Q: The target is a bacterial DUF86 domain-containing protein.

Target sequence: MSIRRDSSFLNDILEAARKIEAIVATTSEQSFLNDGILQAAVLHHLTVIGEAINRLSPSVRDGHPEVPWHQIVSVRNRIVHAYFDLDWQILWVAAADEVPVLRRQISGILETDFPE

Starting binder: SKEEIIEMLEEALEDLRRIVDDPRSDELYRAVVRFMTIVLNEFKESEDISVEDLEKFKEFFLKLYRQIRRASQ

Predicted starting complex, target first:
Amino acid sequence: MSIRRDSSFLNDILEAARKIEAIVATTSEQSFLNDGILQAAVLHHLTVIGEAINRLSPSVRDGHPEVPWHQIVSVRNRIVHAYFDLDWQILWVAAADEVPVLRRQISGILETDFPE
Amino acid sequence: SKEEIIEMLEEALEDLRRIVDDPRSDELYRAVVRFMTIVLNEFKESEDISVEDLEKFKEFFLKLYRQIRRASQ
């Protein structure tokens, strides 16, 4: 049961990351900085990622230290507690440049730790 | 007061949920409503939220609320 939960949480991360990538593909940094709908939607998917990471077994996280687990969870905590202090340019860079890296990392974990 | 702002936002959020529950509604708007729900629930459970911070959230919320309502007409 708990082993299957880890692969489920990893898939939740993949799905949310793909949704962020799709949003980024439809817009530009300038448009994102002026569009509260796109901003709030990206923030939602980032909270999904952070929540799923919190639910992963420590052994999965310890086995893949290249992923910045703590930094990602810290972003989720800032979103839900202090989103009005967020730097939207920094969030755009995270969404555009770092989320695709995370998606590939998580896909690799699924292939390595949870093969068919 | 904080309680009055929260109550008003909860009513507005229920209105938005009805709008985005329509399967023809943009998936983007459903994500926004989920985000607003998460943040509002956090404010309801926190003892440390200032009236000023809640007012900032209210301004953000109502801006998005009006956008979603206009897009749904």

A: All structures here, and all judgments of whether binding rises, falls or holds, are computed rather than measured.

Q: The first candidate makes E42->I and D53->A in the binder. E42 touches target V80 and hydrogen-bonds to H81, while D53 rests on target F84. What happens?

A: Predicted affinity is lower, so the starting binder remains the running best. I42 keeps V80 but loses H81, A53 still meets F84, and binder V39 leaves target Y83. The lost contacts may contribute, but neither substitution is isolated.

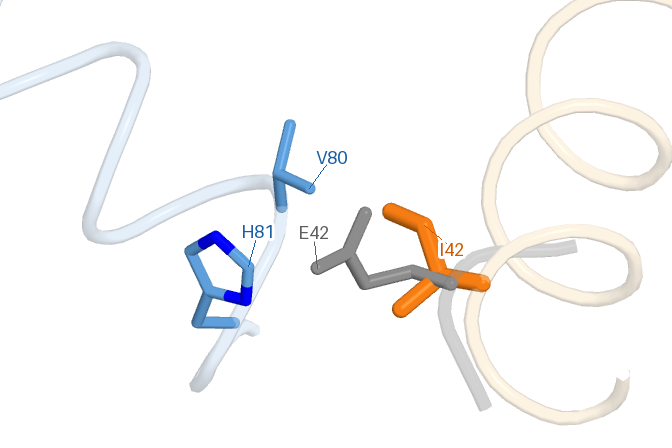
E42->I beside target V80 and H81, with the old side chain gray, the new one orange and target residues blue. Here and below, any dashes link polar atoms that lie close in one sampled model; the description keeps to bonds found in a majority of the models.

Q: What about K2->A with L64->V? K2, in the first helix, has no lasting target contact; L64, in the third, lies against target G36 and I37.

A: The pair is predicted to strengthen binding and becomes the running best. A2 stays off the interface and V64 keeps both neighbours. Binder F60 gains target G36, although E42 loses its hydrogen bond. The shorter valine may let the helix settle closer, but the credit belongs to the pair.

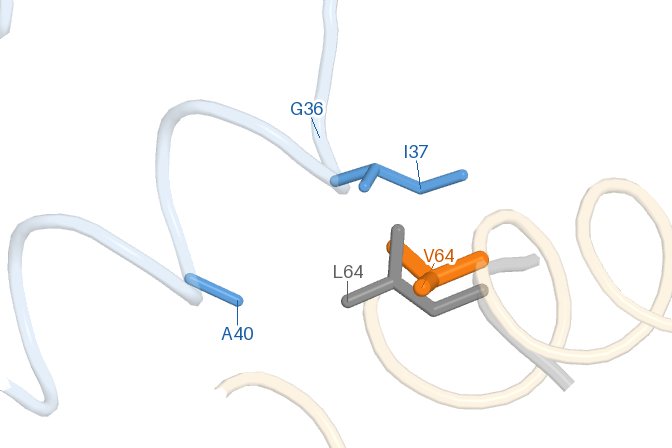
L64->V near target G36, I37 and A40.

Q: In the second helix, V32 contacts target I37 and A40, and I38 contacts target V80. How do V32->A and I38->T fare?

A: They are expected to enhance affinity, and both join the running best. Each new residue only grazes the target, while binder F60 gains target Q39. Less bulk on this face plausibly lets the partners fit together better.

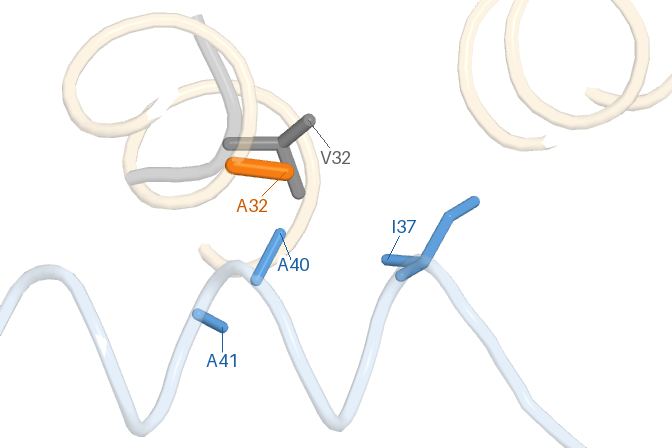
V32->A facing target I37, A40 and A41.

Q: And Y29->F with D53->H, where Y29 leans on target I37 and D53 on target F84?

A: Predicted affinity is about the same, so neither is kept. Both contacts persist, suggesting that the tyrosine hydroxyl and the aspartate charge are dispensable.

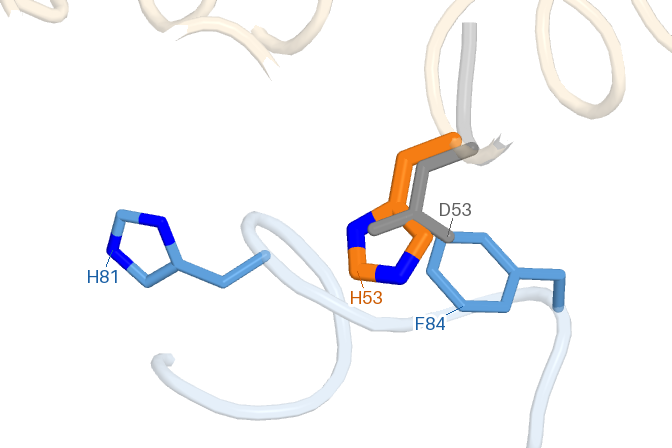
D53->H near target H81 and F84.

Q: L28 touches target I23 and L38; Q67 touches target I37 and hydrogen-bonds to D35. What do L28->V and Q67->E do?

A: They are predicted to be tolerated, leaving the running best unchanged. V28 keeps only I23. E67 hydrogen-bonds to the backbone of G36 and I37 but brings negative charge near D35, so gains and losses may cancel.

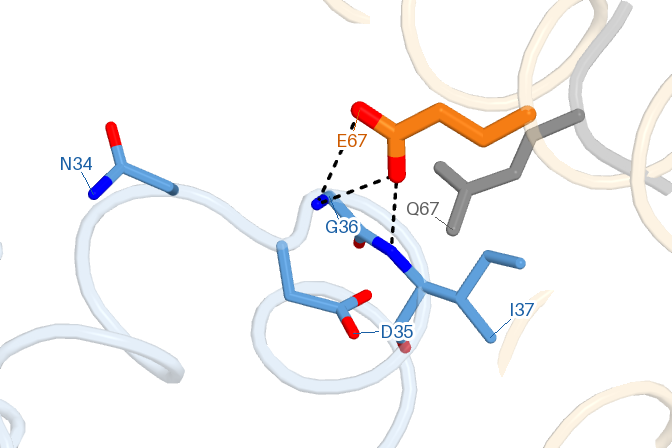
Q67->E among target N34, D35, G36 and I37.

Q: R24->G and S50->D alter binder loop residues with no steady hold on the target. Do they matter?

A: Predicted binding hardly moves, and they are set aside. Neither new residue engages the target, which probably explains it.

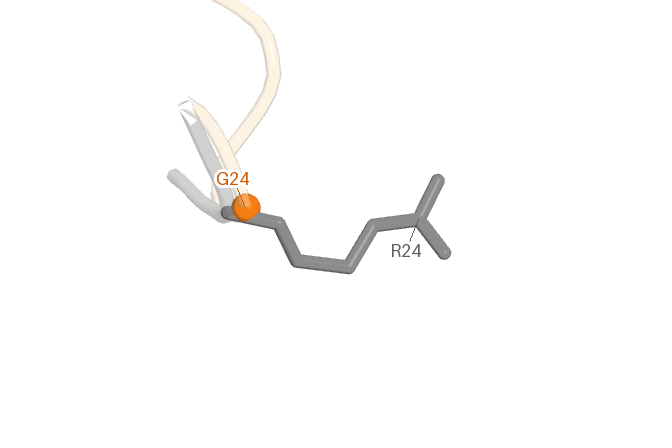
R24->G, with no target residue close enough to draw.

Q: Next come E27->M and A31->I. E27 forms a salt bridge with target K19, and A31 sits against target A41 and H44.

A: This candidate is predicted to destabilize the complex greatly and is dropped. M27 loses K19, I31 extends to target H45, and binder L28 loses target L38. Removing the charge pair and crowding a snug site could both contribute.

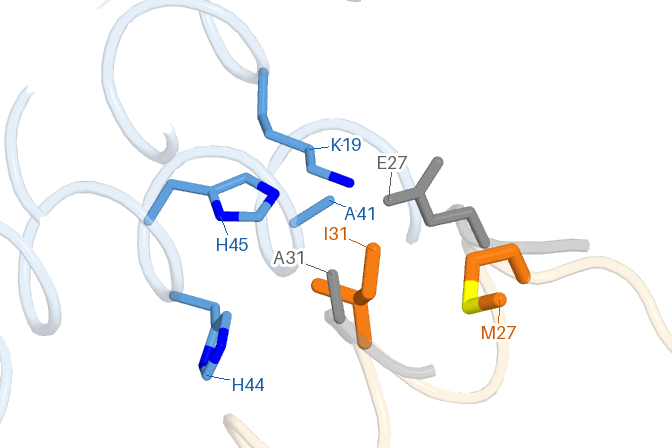
A31->I and E27->M with target K19, A41, H44 and H45.

Q: F35 nestles among target A40, L43, H44 and I79, and D53 is on target F84. What follows from F35->M and D53->L?

A: Predicted affinity holds level, and the running best stands. M35 keeps those neighbours and adds target T47, while L53 merely brushes target H81. A flexible hydrophobic chain seems able to replace the ring.

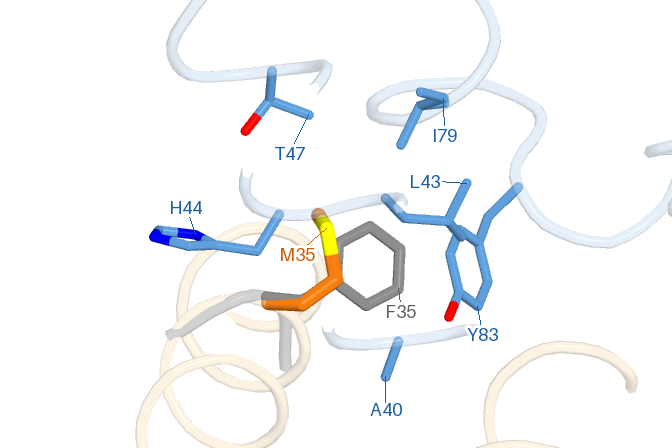
F35->M among target A40, L43, H44, T47 and I79.

Q: How about D53->F with F60->H? D53 meets target F84, and F60 covers target Q39 and A40.

A: They are expected to leave affinity much as it is and are not adopted. F53 spreads across target H81 through F84, and H60 hydrogen-bonds to target Y83 and the G36 backbone. The extra contacts bring no evident gain, perhaps because burying polar histidine has a cost.

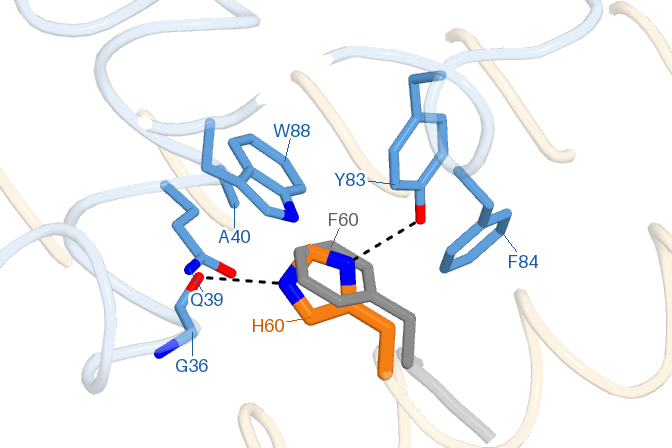
H60 from the F60->H substitution near target G36, Q39, A40, Y83 and F84.

Q: R34->A and E42->K change charged residues that touch target H44 and V80, respectively. What is the result?

A: The pair is predicted to be tolerated, without displacing the running best. Both contacts survive, though K42 approaches the positively charged target R76. Neither original charge appears essential here.

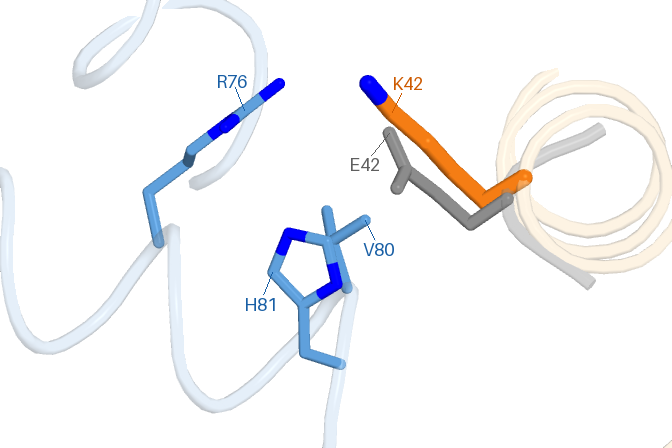
E42->K near target R76, V80 and H81.

Q: And F35->Y with K63->T? F35 occupies the site around target L43 and I79, while K63 just skims target N34 and G36.

A: Predicted binding is similar, so neither carries forward. Y35 retains the packing and hydrogen-bonds to the I79 backbone; T63 loses touch. The new bond may only repay the cost of taking the hydroxyl out of water.

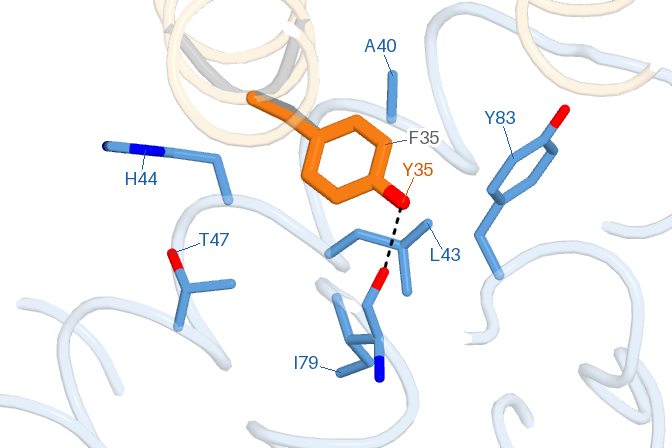
F35->Y beside target A40, L43, H44 and I79.

Q: K56 touches target F84 and makes a backbone hydrogen bond with Y83; F60 lies over target Q39 and A40. What of K56->R and F60->I?

A: They are predicted to weaken binding and are discarded. R56 gains a salt bridge with target D85 but loses the Y83 bond. I60 shifts to Y83 and F84, and binder V64 leaves target G36. Branched isoleucine may fit here less well than a flat ring.

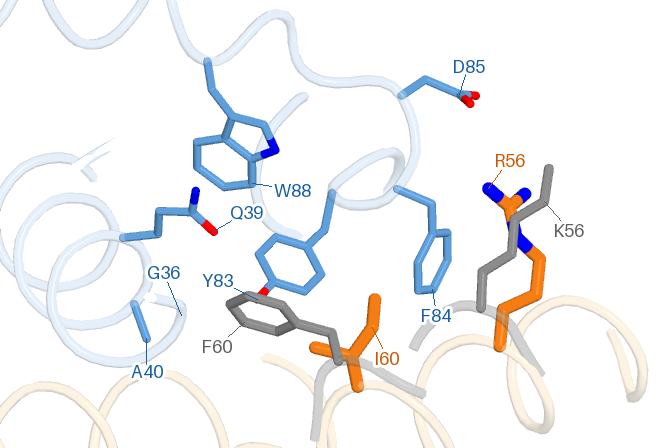
F60->I and K56->R near target Q39, A40, Y83, F84 and D85.

Q: Suppose L28->V is paired with E42->V, where L28 contacts target I23 and L38, and E42 contacts target V80?

A: Predicted affinity is essentially unchanged, and so is the running best. V42 keeps V80, and V28 again holds only I23, so reaching L38 looks optional.

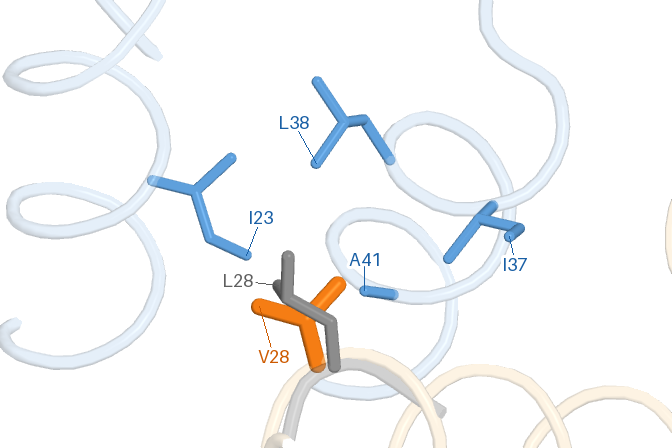
L28->V near target I23, I37, L38 and A41.

Q: E27 pairs with target K19, and F57 meets target Y83 through packing and a backbone hydrogen bond. What do E27->K and F57->L bring?

A: They are expected to reduce affinity and are left behind. L57 preserves both interactions, but K27 no longer contacts the target. Placing lysine opposite lysine is the likelier cause, though it is not tested alone.

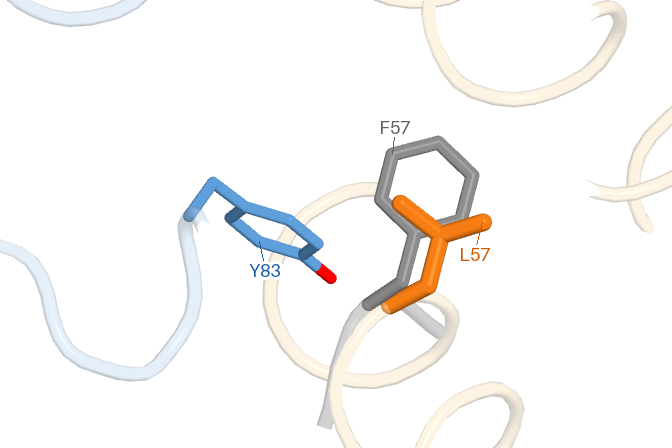
F57->L beside target Y83.

Q: What about E27->D and F35->I, changing the partner of target K19 and the ring against target A40, L43, H44 and I79?

A: The complex is predicted to be about as stable, and the running best stays. I35 keeps those contacts and adds target T47. D27 scarcely reaches K19, so nearby negative charge may suffice without a close salt bridge.

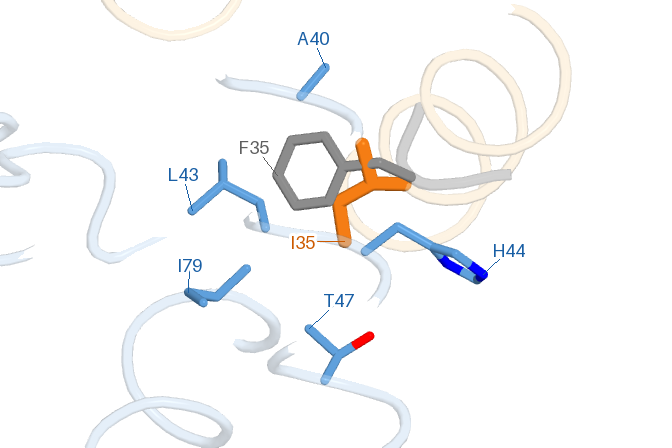
F35->I among target A40, L43, H44, T47 and I79.

Q: E42 rests on target V80, and K63 lightly touches target N34 and G36. How does E42->S with K63->A compare?

A: It is predicted to be neutral and is not retained. S42 trades V80 for a hydrogen bond to target H81, and A63 makes no lasting contact. Both positions seem permissive in this background.

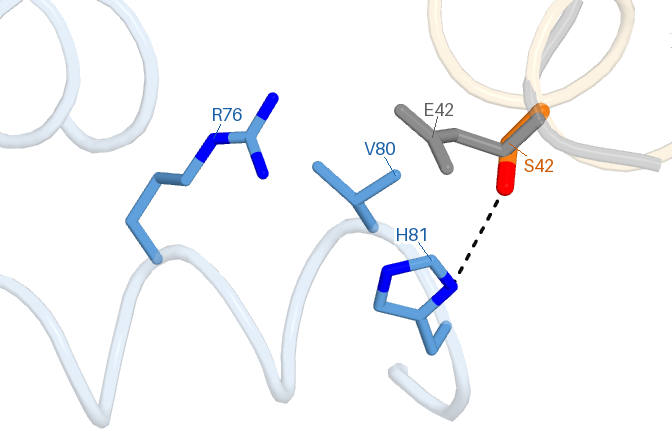
E42->S near target R76, V80 and H81.

Q: Now A32->D and F60->M. A32 grazes target I37, A40 and A41, while F60 contacts target Q39 and A40.

A: Predicted affinity is far lower, and the candidate is rejected. D32 hydrogen-bonds to the A41 backbone but presses a charge against nonpolar I37 and A40. M60 moves to target Y83, and binder Q67 loses its bond to target D35. Burying the charge and losing the ring may both hurt.

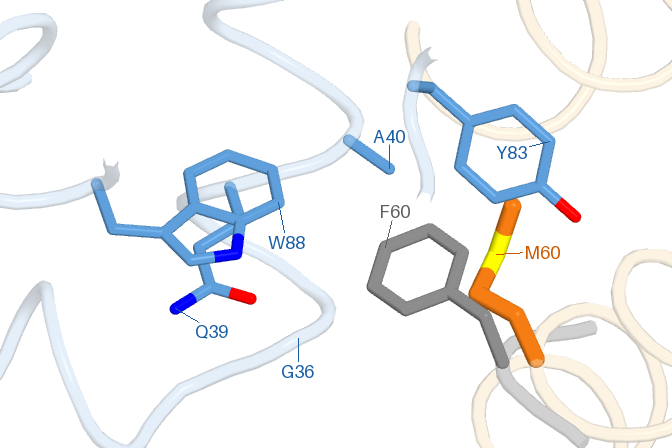
F60->M near target G36, Q39, A40 and Y83.

Q: With R34 against target H44 and D53 against target F84, what happens on making R34->E and D53->A?

A: Predicted binding stays comparable, so the running best holds. E34 still touches H44 despite the reversed charge, and A53 only brushes target Y83 and F84. This hints that E42->I drove the first candidate's decline, although the backgrounds differ.

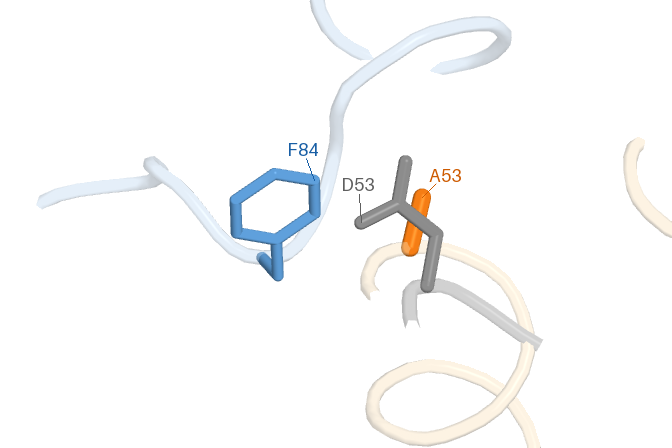
D53->A beside target F84.

Q: And A32->Q with K56->D? A32 is in light contact with target I37, A40 and A41; K56 engages target Y83 and F84.

A: The pair is predicted to be severely damaging and is not kept. The binder cannot be placed reliably, so contacts offer no explanation. Glutamine may be too large for position 32, but K56->D could also be responsible.

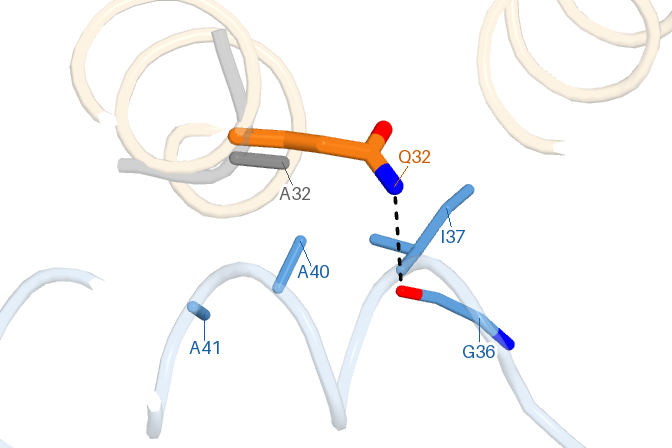
A32->Q with target G36, I37, A40 and A41.

Q: Which design comes out best overall?

A: The third candidate, carrying K2->A, V32->A, I38->T and L64->V. Its predicted affinity is far higher than the starting binder's, and its interface is modelled with confidence.

Final binder: SAEEIIEMLEEALEDLRRIVDDPRSDELYRAAVRFMTTVLNEFKESEDISVEDLEKFKEFFLKVYRQIRRASQ

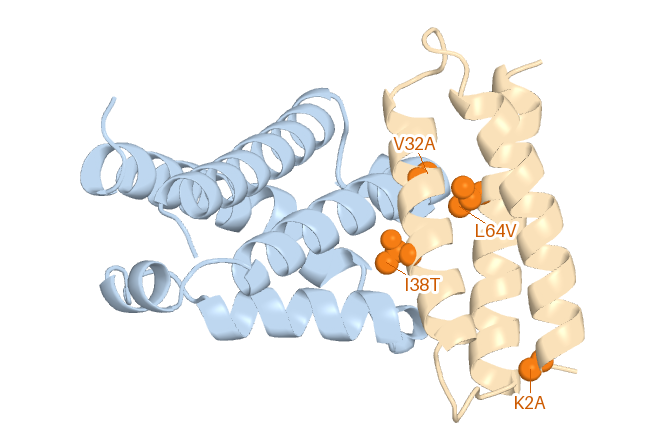
The final complex, with the target pale blue, the binder pale orange and side chains that differ from the start as orange spheres.

Q: What does this target want from a binder?

A: The predictions favor a close, largely nonpolar fit from the second and third helices, though paired substitutions make each preference an inference. They favor alanine at binder 31 and 32, facing target A40 and A41, with the smaller T38 and V64. Binder 35 suits a sizeable hydrophobic residue against target L43 and I79, and binder 60 a flat ring near target A40. An acid at binder 27 complements target K19.

Binder L28, Y29, Q67 and I68 cover the patch around target I37 and L38, while K56 and F57 hold target Y83. Binder 34, 53 and 63 accept varied side chains, as does 42 in the final background. The changes to avoid are bulk at 31, larger polar or charged residues at 32, and loss of the acid at 27 or the ring at 60.